The starting design is a 74-residue minibinder directed at a putative pre-16S rRNA nuclease from Verrucomicrobiota, or possibly one domain of it.

Target: MPNYLGVDYGTKRIGLAWADDLGIALPIGAFPGVDDSSYLEKFREVVEQKKINEIIVGYPIHMDGTVGIRAKEVDIFIKTIEETFKIPVHRVDERLTSVAAEQAIGKQSAKKKKQNLGKIDASAAGLILHDFIENRKIIAPPGI

Starting design: SDEDEDEEDEEDLIELLGPLRAELLDAMRGSPDFDAIEALFEDLFADYPGDSDVQLFLRLAYRRFARIWRRRLQ

The two are predicted to dock like this:
């Protein structure tokens, strides 16, 4: 039975969501980011509690298709997660999830935009999961 | 700080979405009464008309339901 964890990477905060075989993602919350020494222990607690067997990480690609420093940070994070938990980790293109989120949210006032910034981290992880479950499209690690 | 308020807002959303998701999953796993599940979605959409986060969640969940149902008809 698949148990997916969606991950929106961050140095200060990591957004998490999970889905089972029915594929309806639930945001779990914002957790300590990689700058916090407790992040891996908090991440382990979720993996164990939800019995996660696949991890899906949003991959930040510039709109022109190039990768930058943030993508390299995500690659390091993914390596750490793979080595720690021995669970498959897949990369999903965040450009598509950002477009889907904008279309679903629609037009926003400045006030509503400010209100949504706090909710975006957990919602972004959920959108990453929905995109993966829907399309099964992943990004290979950057080639050499 | 804005970070603390954002975390509180995310926790409020999660506390709201958890029961909604559980209700949908329970309906979808329990009895395959597709009309009852569609009516449940209609009620939930109507219960949160101004909440863009709940509306987004419900639209994505409904998309999953529609795909599951379509596969059963094949």
């Amino acid at each position: 039975m698949p148990n997916y964890l969606g991950v929106d990477y961050g140095t200060k905060r990591i957004g998490l969501a999970w889905a089972d075989d029915l594929g309806i993602a639930l945001p779990i919350g914002a957790f300590p980011g990689v700058d916090d020494s407790s992040y891996l222990e908090k991440f382990r607690e979720v993996v164990e509690q939800k019995k996660i067997n696949e991890i899906i990480v949003g991959y930040p690609i510039h709109m022109d298709g190039t990768v930058g420093i943030r993508a390299k940070e995500v690659d390091i994070f993914i390596k750490t997660i793979e080595e720690t938990f021995k669970i498959p980790v897949h990369r999903v293109d965040e450009r598509l999830t950002s477009v889907a989120a904008e279309q679903a949210i629609g037009k926003q006032s400045a006030k509503k935009k400010k209100q949504n910034l706090g909710k975006i981290d957990a919602s972004a992880a959920g959108l990453i999961l929905h995109d993966f479950i829907e399309n099964r499209k992943i990004i290979a690690p950057p080639g050499i | 700080s804005d970070e603390d308020e954002d975390e509180e807002d995310e926790e409020d959303l999660i506390e709201l979405l958890g029961p909604l998701r559980a209700e949908l999953l329970d309906a979808m796993r329990g009895s395959p009464d597709f009309d009852a599940i569609e009516a449940l979605f209609e009620d939930l959409f109507a219960d949160y008309p101004g909440d863009s986060d709940v509306q987004l969640f419900l639209r994505l969940a409904y998309r999953r339901f529609a795909r599951i149902w379509r596969r059963r008809l094949q």

Binder helix 1 lays Ile14, Leu17, Arg21, Leu25 and Met28 along the target's strand and loop from Trp18 to Ile28, while its Arg29 pairs with target Asp20 and Asp21. Binder helix 3 reaches target Ile24 and the helix bearing Leu127, His130 and Glu134.

All structures and binding outcomes here are computed predictions, and none has been measured. Each round makes replacements in the parent, the best design so far, and is compared with it.

## Round 1: position 63

Problem: What does R63E do in helix 3?

Solution: It is superior by the score and becomes the parent. Binder Arg63 only grazes target Glu134, whereas Glu63 hydrogen-bonds to target His130 and rests against both. Binder Arg64 also gains packing there. These gains seem to outweigh placing two negative charges close together.

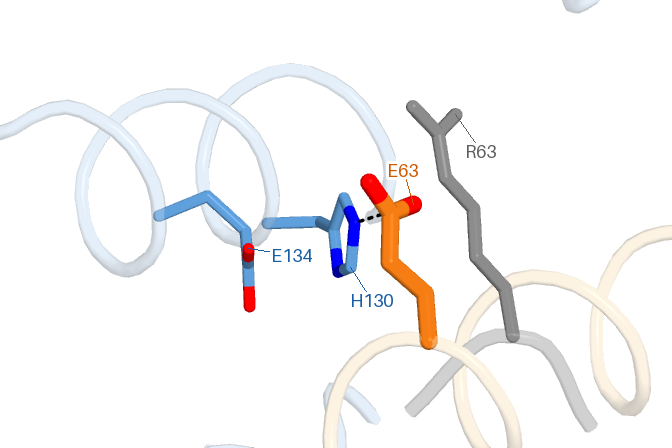
R63E beside target His130 and Glu134, with the old side chain gray, the new one orange and target residues blue. In every panel, a dashed line is a polar contact in that particular model; a bond that most other predictions lack is treated as absent in the text.

## Round 2: position 3

Problem: Does E3Q, in the N-terminal loop, make a difference?

Solution: The score is about level, so the parent stays. Neither side chain keeps a steady hold on the target, which probably makes the charge unimportant.

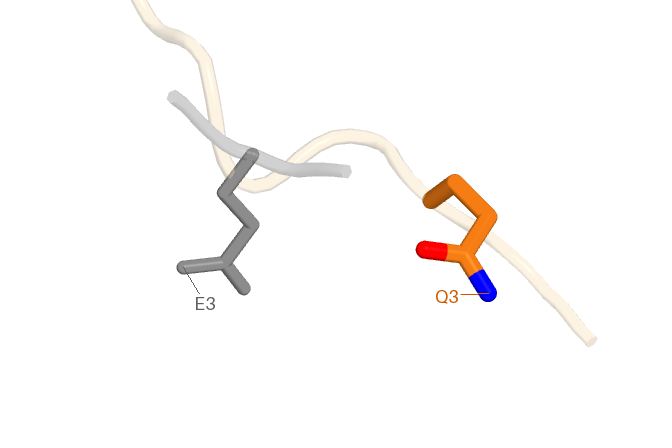
E3Q, with the old binder overlaid on the new pose and no target residue near enough to draw.

## Round 3: position 17

Problem: How does L17H fare in helix 1?

Solution: It is far inferior by the score. Binder Leu17 lies against target Pro27, but with histidine the binder cannot be placed reliably. A polar ring presumably suits this nonpolar contact poorly.

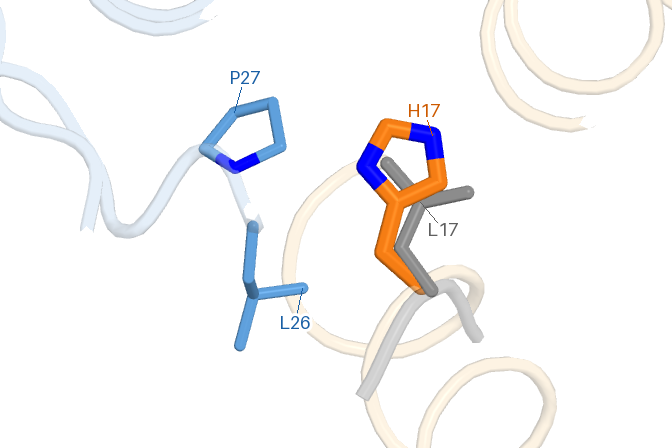
L17H near target Leu26 and Pro27, with the variant overlaid on the earlier pose.

## Round 4: positions 2 and 21

Problem: What follows from D2L/R21H, in the N-terminal loop and helix 1?

Solution: By the score the pair is far superior, and both replacements carry forward. Binder position 2 has no lasting contact before or after. His21 gives up arginine's salt bridge to target Asp20 but keeps its packing on target Trp18, Ile24 and Leu26 and its hydrogen bond to the Ile24 backbone.

Binder Glu10, Ile14 and Phe57 gain contacts with target Ala122, Gly29 and Leu26, respectively. The compact ring may let the binder settle closer, though neither replacement is tested alone.

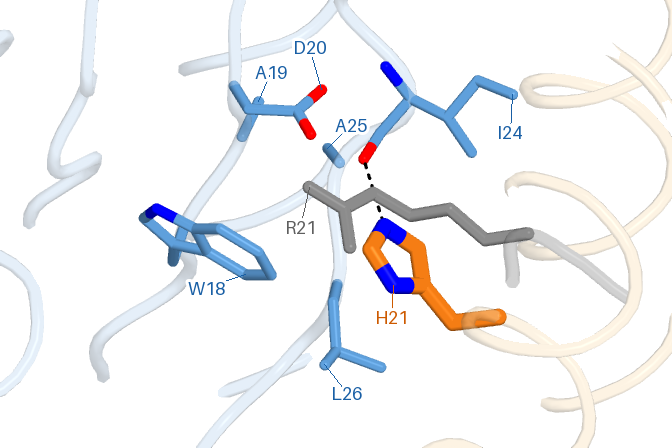
R21H among target Trp18, Asp20, Ile24 and Leu26.

## Round 5: position 59

Problem: What comes of R59H in helix 3?

Solution: The score hardly moves, and Arg59 is retained. Histidine still touches target Ala104 but loses arginine's hydrogen bond to its backbone, so that bond appears dispensable.

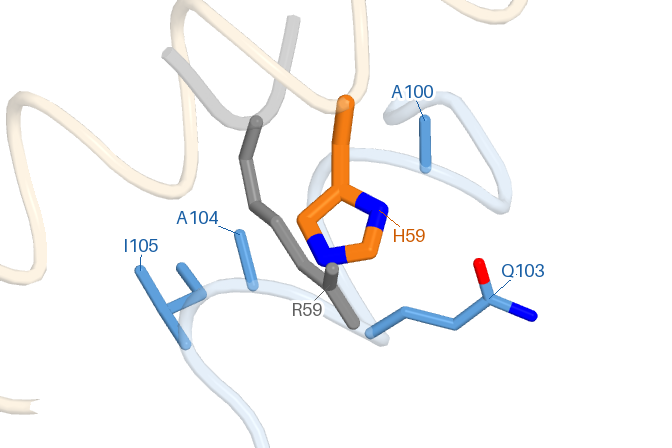
R59H near target Gln103, Ala104 and Ile105.

## Round 6: position 51

Problem: How does D51F, in the loop before helix 3, compare?

Solution: The variant proves far inferior by the score. Neither residue makes a steady target contact, so direct contacts do not explain this. Elsewhere, binder Glu10 loses its salt bridge to target Arg13. Aspartate may help start helix 3, a job phenylalanine does poorly.

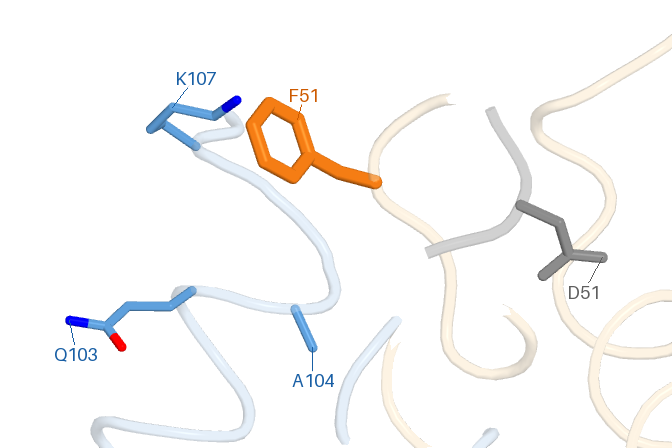
D51F near target Gln103, Ala104 and Lys107, with the old binder overlaid on the new pose.

## Round 7: position 25

Problem: What is the effect of L25V in helix 1?

Solution: It roughly ties with the parent, which is kept. Binder Leu25 touches target Leu22 and Ile24, while the shorter valine reaches only Leu22. A smaller nonpolar group apparently suffices.

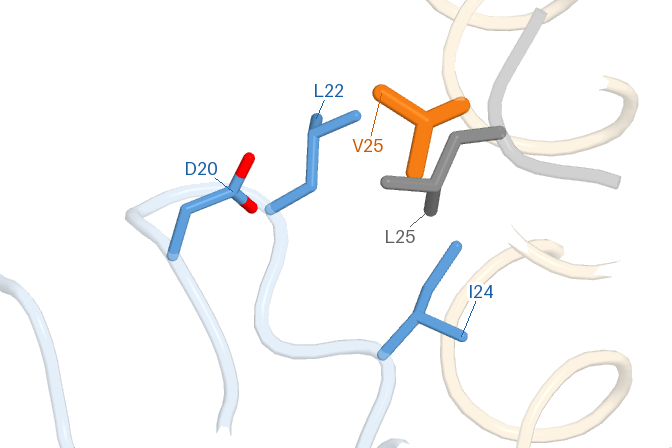
L25V beside target Asp20, Leu22 and Ile24.

## Round 8: position 60

Problem: What happens with L60V in helix 3?

Solution: The result is far inferior by the score. Valine meets target Leu127 and His130 as leucine does, but the binder shifts and its Glu10 loses contacts. A shorter side chain, branched near the backbone, may space the helices less well.

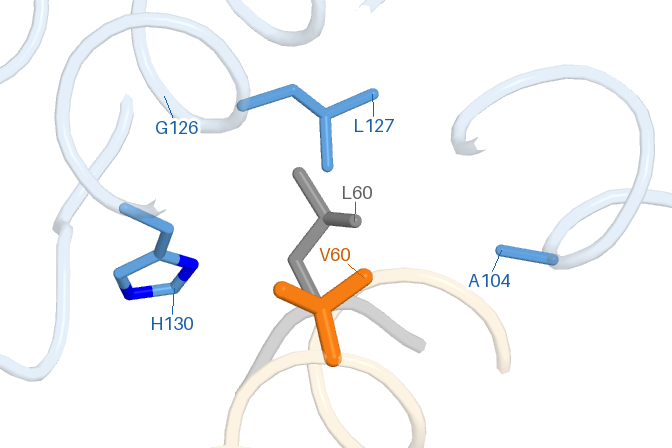
L60V facing target Leu127 and His130.

## Round 9: position 60

Problem: And what about L60R?

Solution: By the score, arginine too is far inferior. It still lies against target Leu127 and His130, while binder Leu25 loses target Ile24. The contacts say little about why, but both rounds suggest that the site favors leucine's shape and nonpolar character.

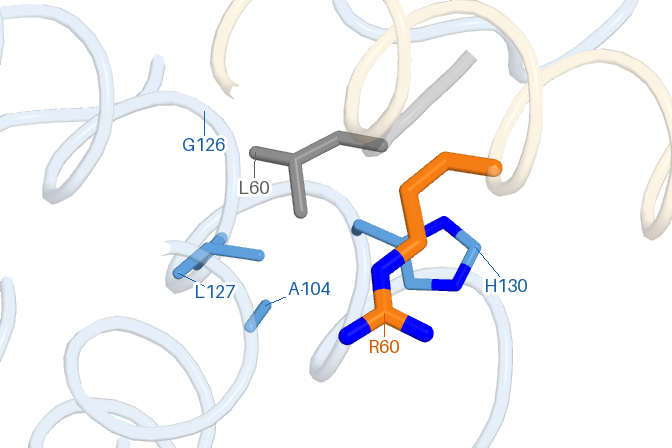
L60R facing target Leu127 and His130.

## Round 10: position 63

Problem: Where does E63H leave the design?

Solution: It stands about even by the score, and Glu63 stays. Histidine preserves the hydrogen bond to target His130 and the packing on His130 and Glu134. The bond therefore seems to matter more than the charge.

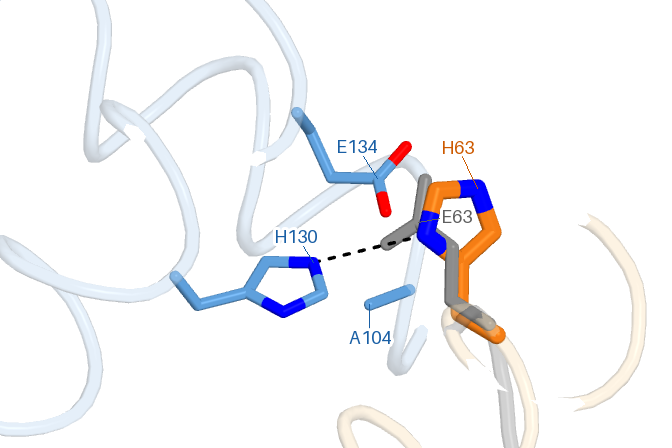
E63H beside target His130 and Glu134.

## Round 11: positions 14 and 26

Problem: How does I14L/D26G fare in helix 1?

Solution: The pair is far inferior by the score, and no dependable pose emerges. In the parent, binder Ile14 covers target Pro27, Ile28 and Gly29, while binder Asp26 has no steady partner. Leucine may fit the strand badly, or glycine may loosen the helix; this round cannot separate the two.

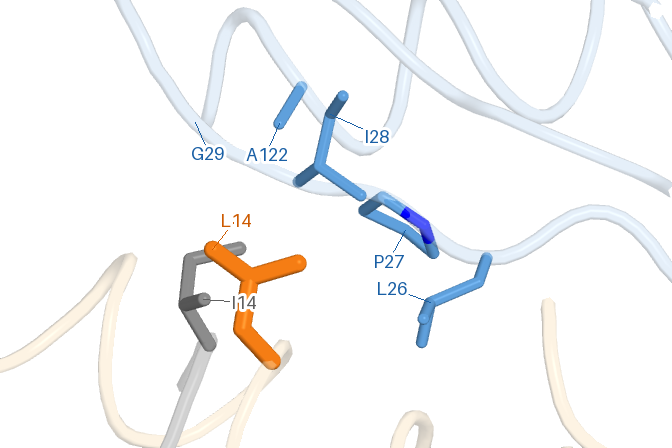
I14L near target Pro27, Ile28 and Gly29, with the variant overlaid on the earlier pose.

## Round 12: position 10

Problem: What does E10L do in helix 1?

Solution: The score is essentially unchanged, as is the parent. Binder Glu10 pairs with target Arg13 and hydrogen-bonds to the Ala30 and Ala122 backbones, but sits near the like-charged Asp121. Leucine instead packs against target Ala30, Gly118 and Lys119, and binder Asp53 gains a salt bridge to Lys119. The trade looks even, so lost Glu10 contacts alone probably do not explain rounds 6 and 8.

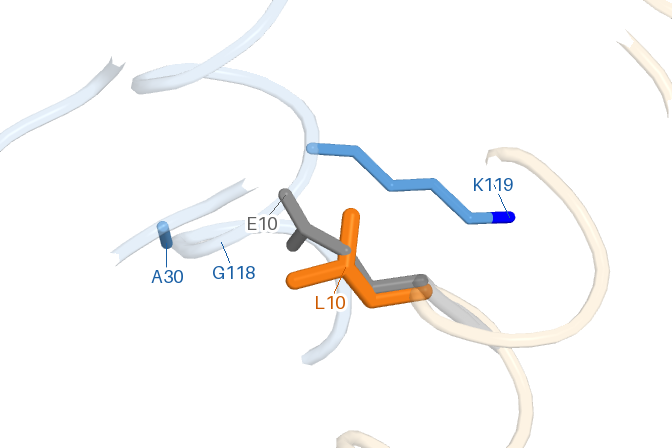
E10L near target Ala30, Gly118 and Lys119, with the old binder overlaid on the new pose.

## Round 13: position 25

Problem: How does L25H compare in helix 1?

Solution: The score marks it as far inferior. Histidine keeps target Leu22 and hydrogen-bonds to target Asp20, but leaves Ile24, and the binder moves. Since valine also leaves Ile24 without penalty, the ring's polarity or bulk is the likelier cause.

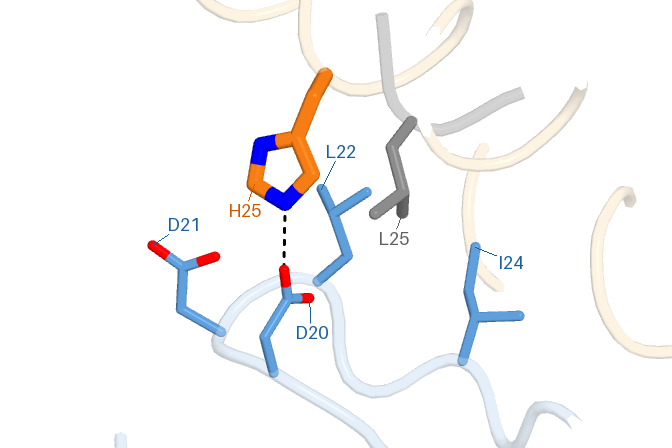
L25H among target Asp20, Asp21, Leu22 and Ile24.

## Round 14: position 63

Problem: What happens when E63R restores the starting residue?

Solution: It is inferior by the score. Arginine makes no stable contact, so the hydrogen bond to target His130 disappears, and binder Phe57, Leu60 and Arg64 each lose some packing. As in round 1, engaging His130 seems worth more than a charge opposite to target Glu134.

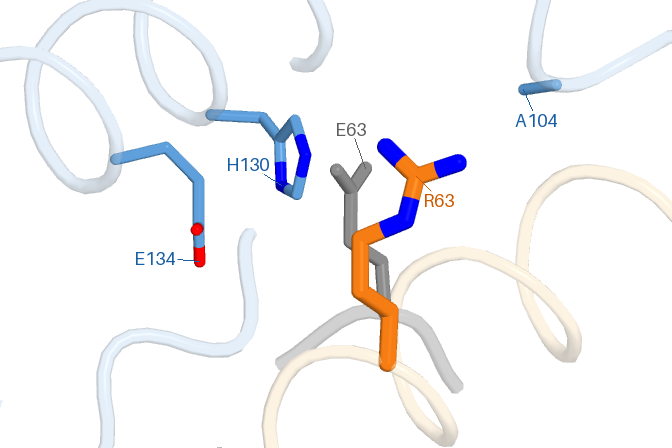
E63R beside target His130 and Glu134.

## Round 15: position 13

Problem: What comes of L13V in helix 1?

Solution: Valine is superior by the score and joins the parent. Both side chains touch target Ile120, but binder Asp53 now meets target Gly118 and hydrogen-bonds to the Lys119 backbone, while binder Glu10 bonds to the Asp121 backbone. The smaller residue may let this target loop draw nearer.

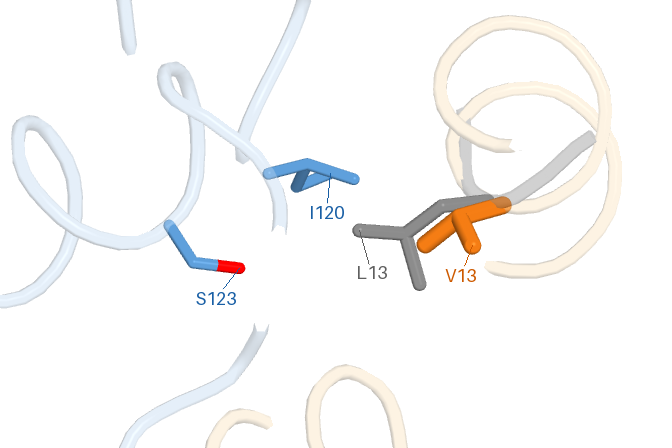
L13V beside target Ile120 and Ser123.

## Round 16: position 52

Problem: What is the effect of S52P at the start of helix 3?

Solution: The score shows no real difference, so Ser52 remains. Serine brushes target Gln115, Gly118 and Lys119, whereas proline rests on Lys119. A helix's first turn often accommodates proline, which may explain the tolerance.

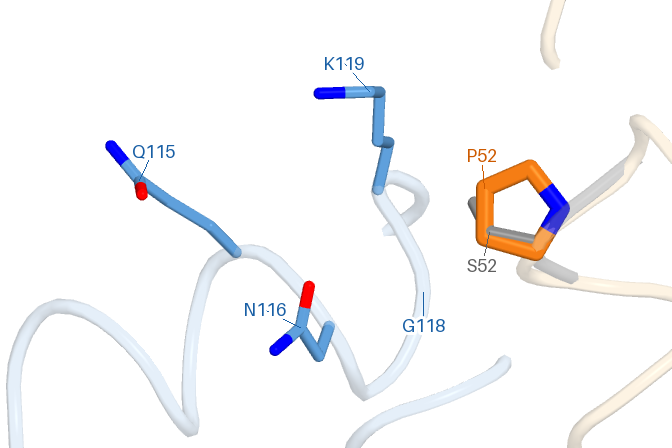
S52P near target Gln115, Gly118 and Lys119.

## The final design

The best design carries D2L/L13V/R21H/R63E. It is far superior to the start by the score, and its interface is predicted with confidence.

Final design: SLEDEDEEDEEDVIELLGPLHAELLDAMRGSPDFDAIEALFEDLFADYPGDSDVQLFLRLAYERFARIWRRRLQ

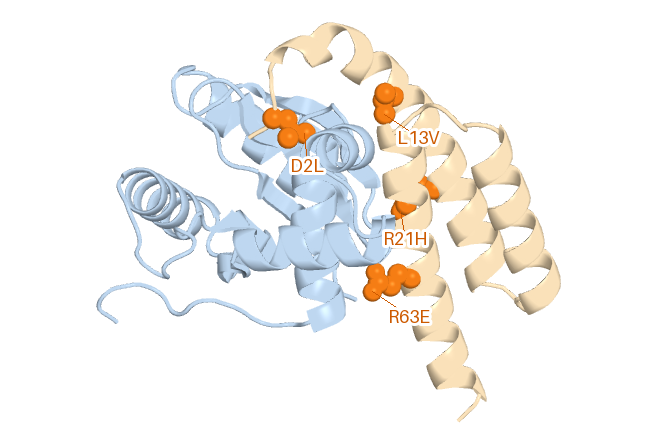
The final complex, with the target pale blue, the binder pale orange and side chains that differ from the start as orange spheres.

## What the target wants

Along helix 1, the predictions favor valine at 13 against target Ile120, Leu17 against target Pro27, and leucine or valine at 25 against target Leu22. Ile14 on the target strand and His21 beside target Trp18, Ile24 and Leu26 are worth keeping, though both are tested only in paired replacements.

On helix 3, they favor Leu60 against target Leu127 and His130, with glutamate or histidine at 63 to hydrogen-bond to His130. Binder Asp53 holds the target loop around Lys119, Arg29 pairs with target Asp20 and Asp21, and Arg64 and Arg67 pair with target Glu134, although these positions are never varied.

Binder positions 3, 10, 52 and 59 tolerate the replacements tried. The predictions disfavor histidine at 17 or 25, phenylalanine at 51, valine or arginine at 60, arginine at 63, and the combination I14L/D26G.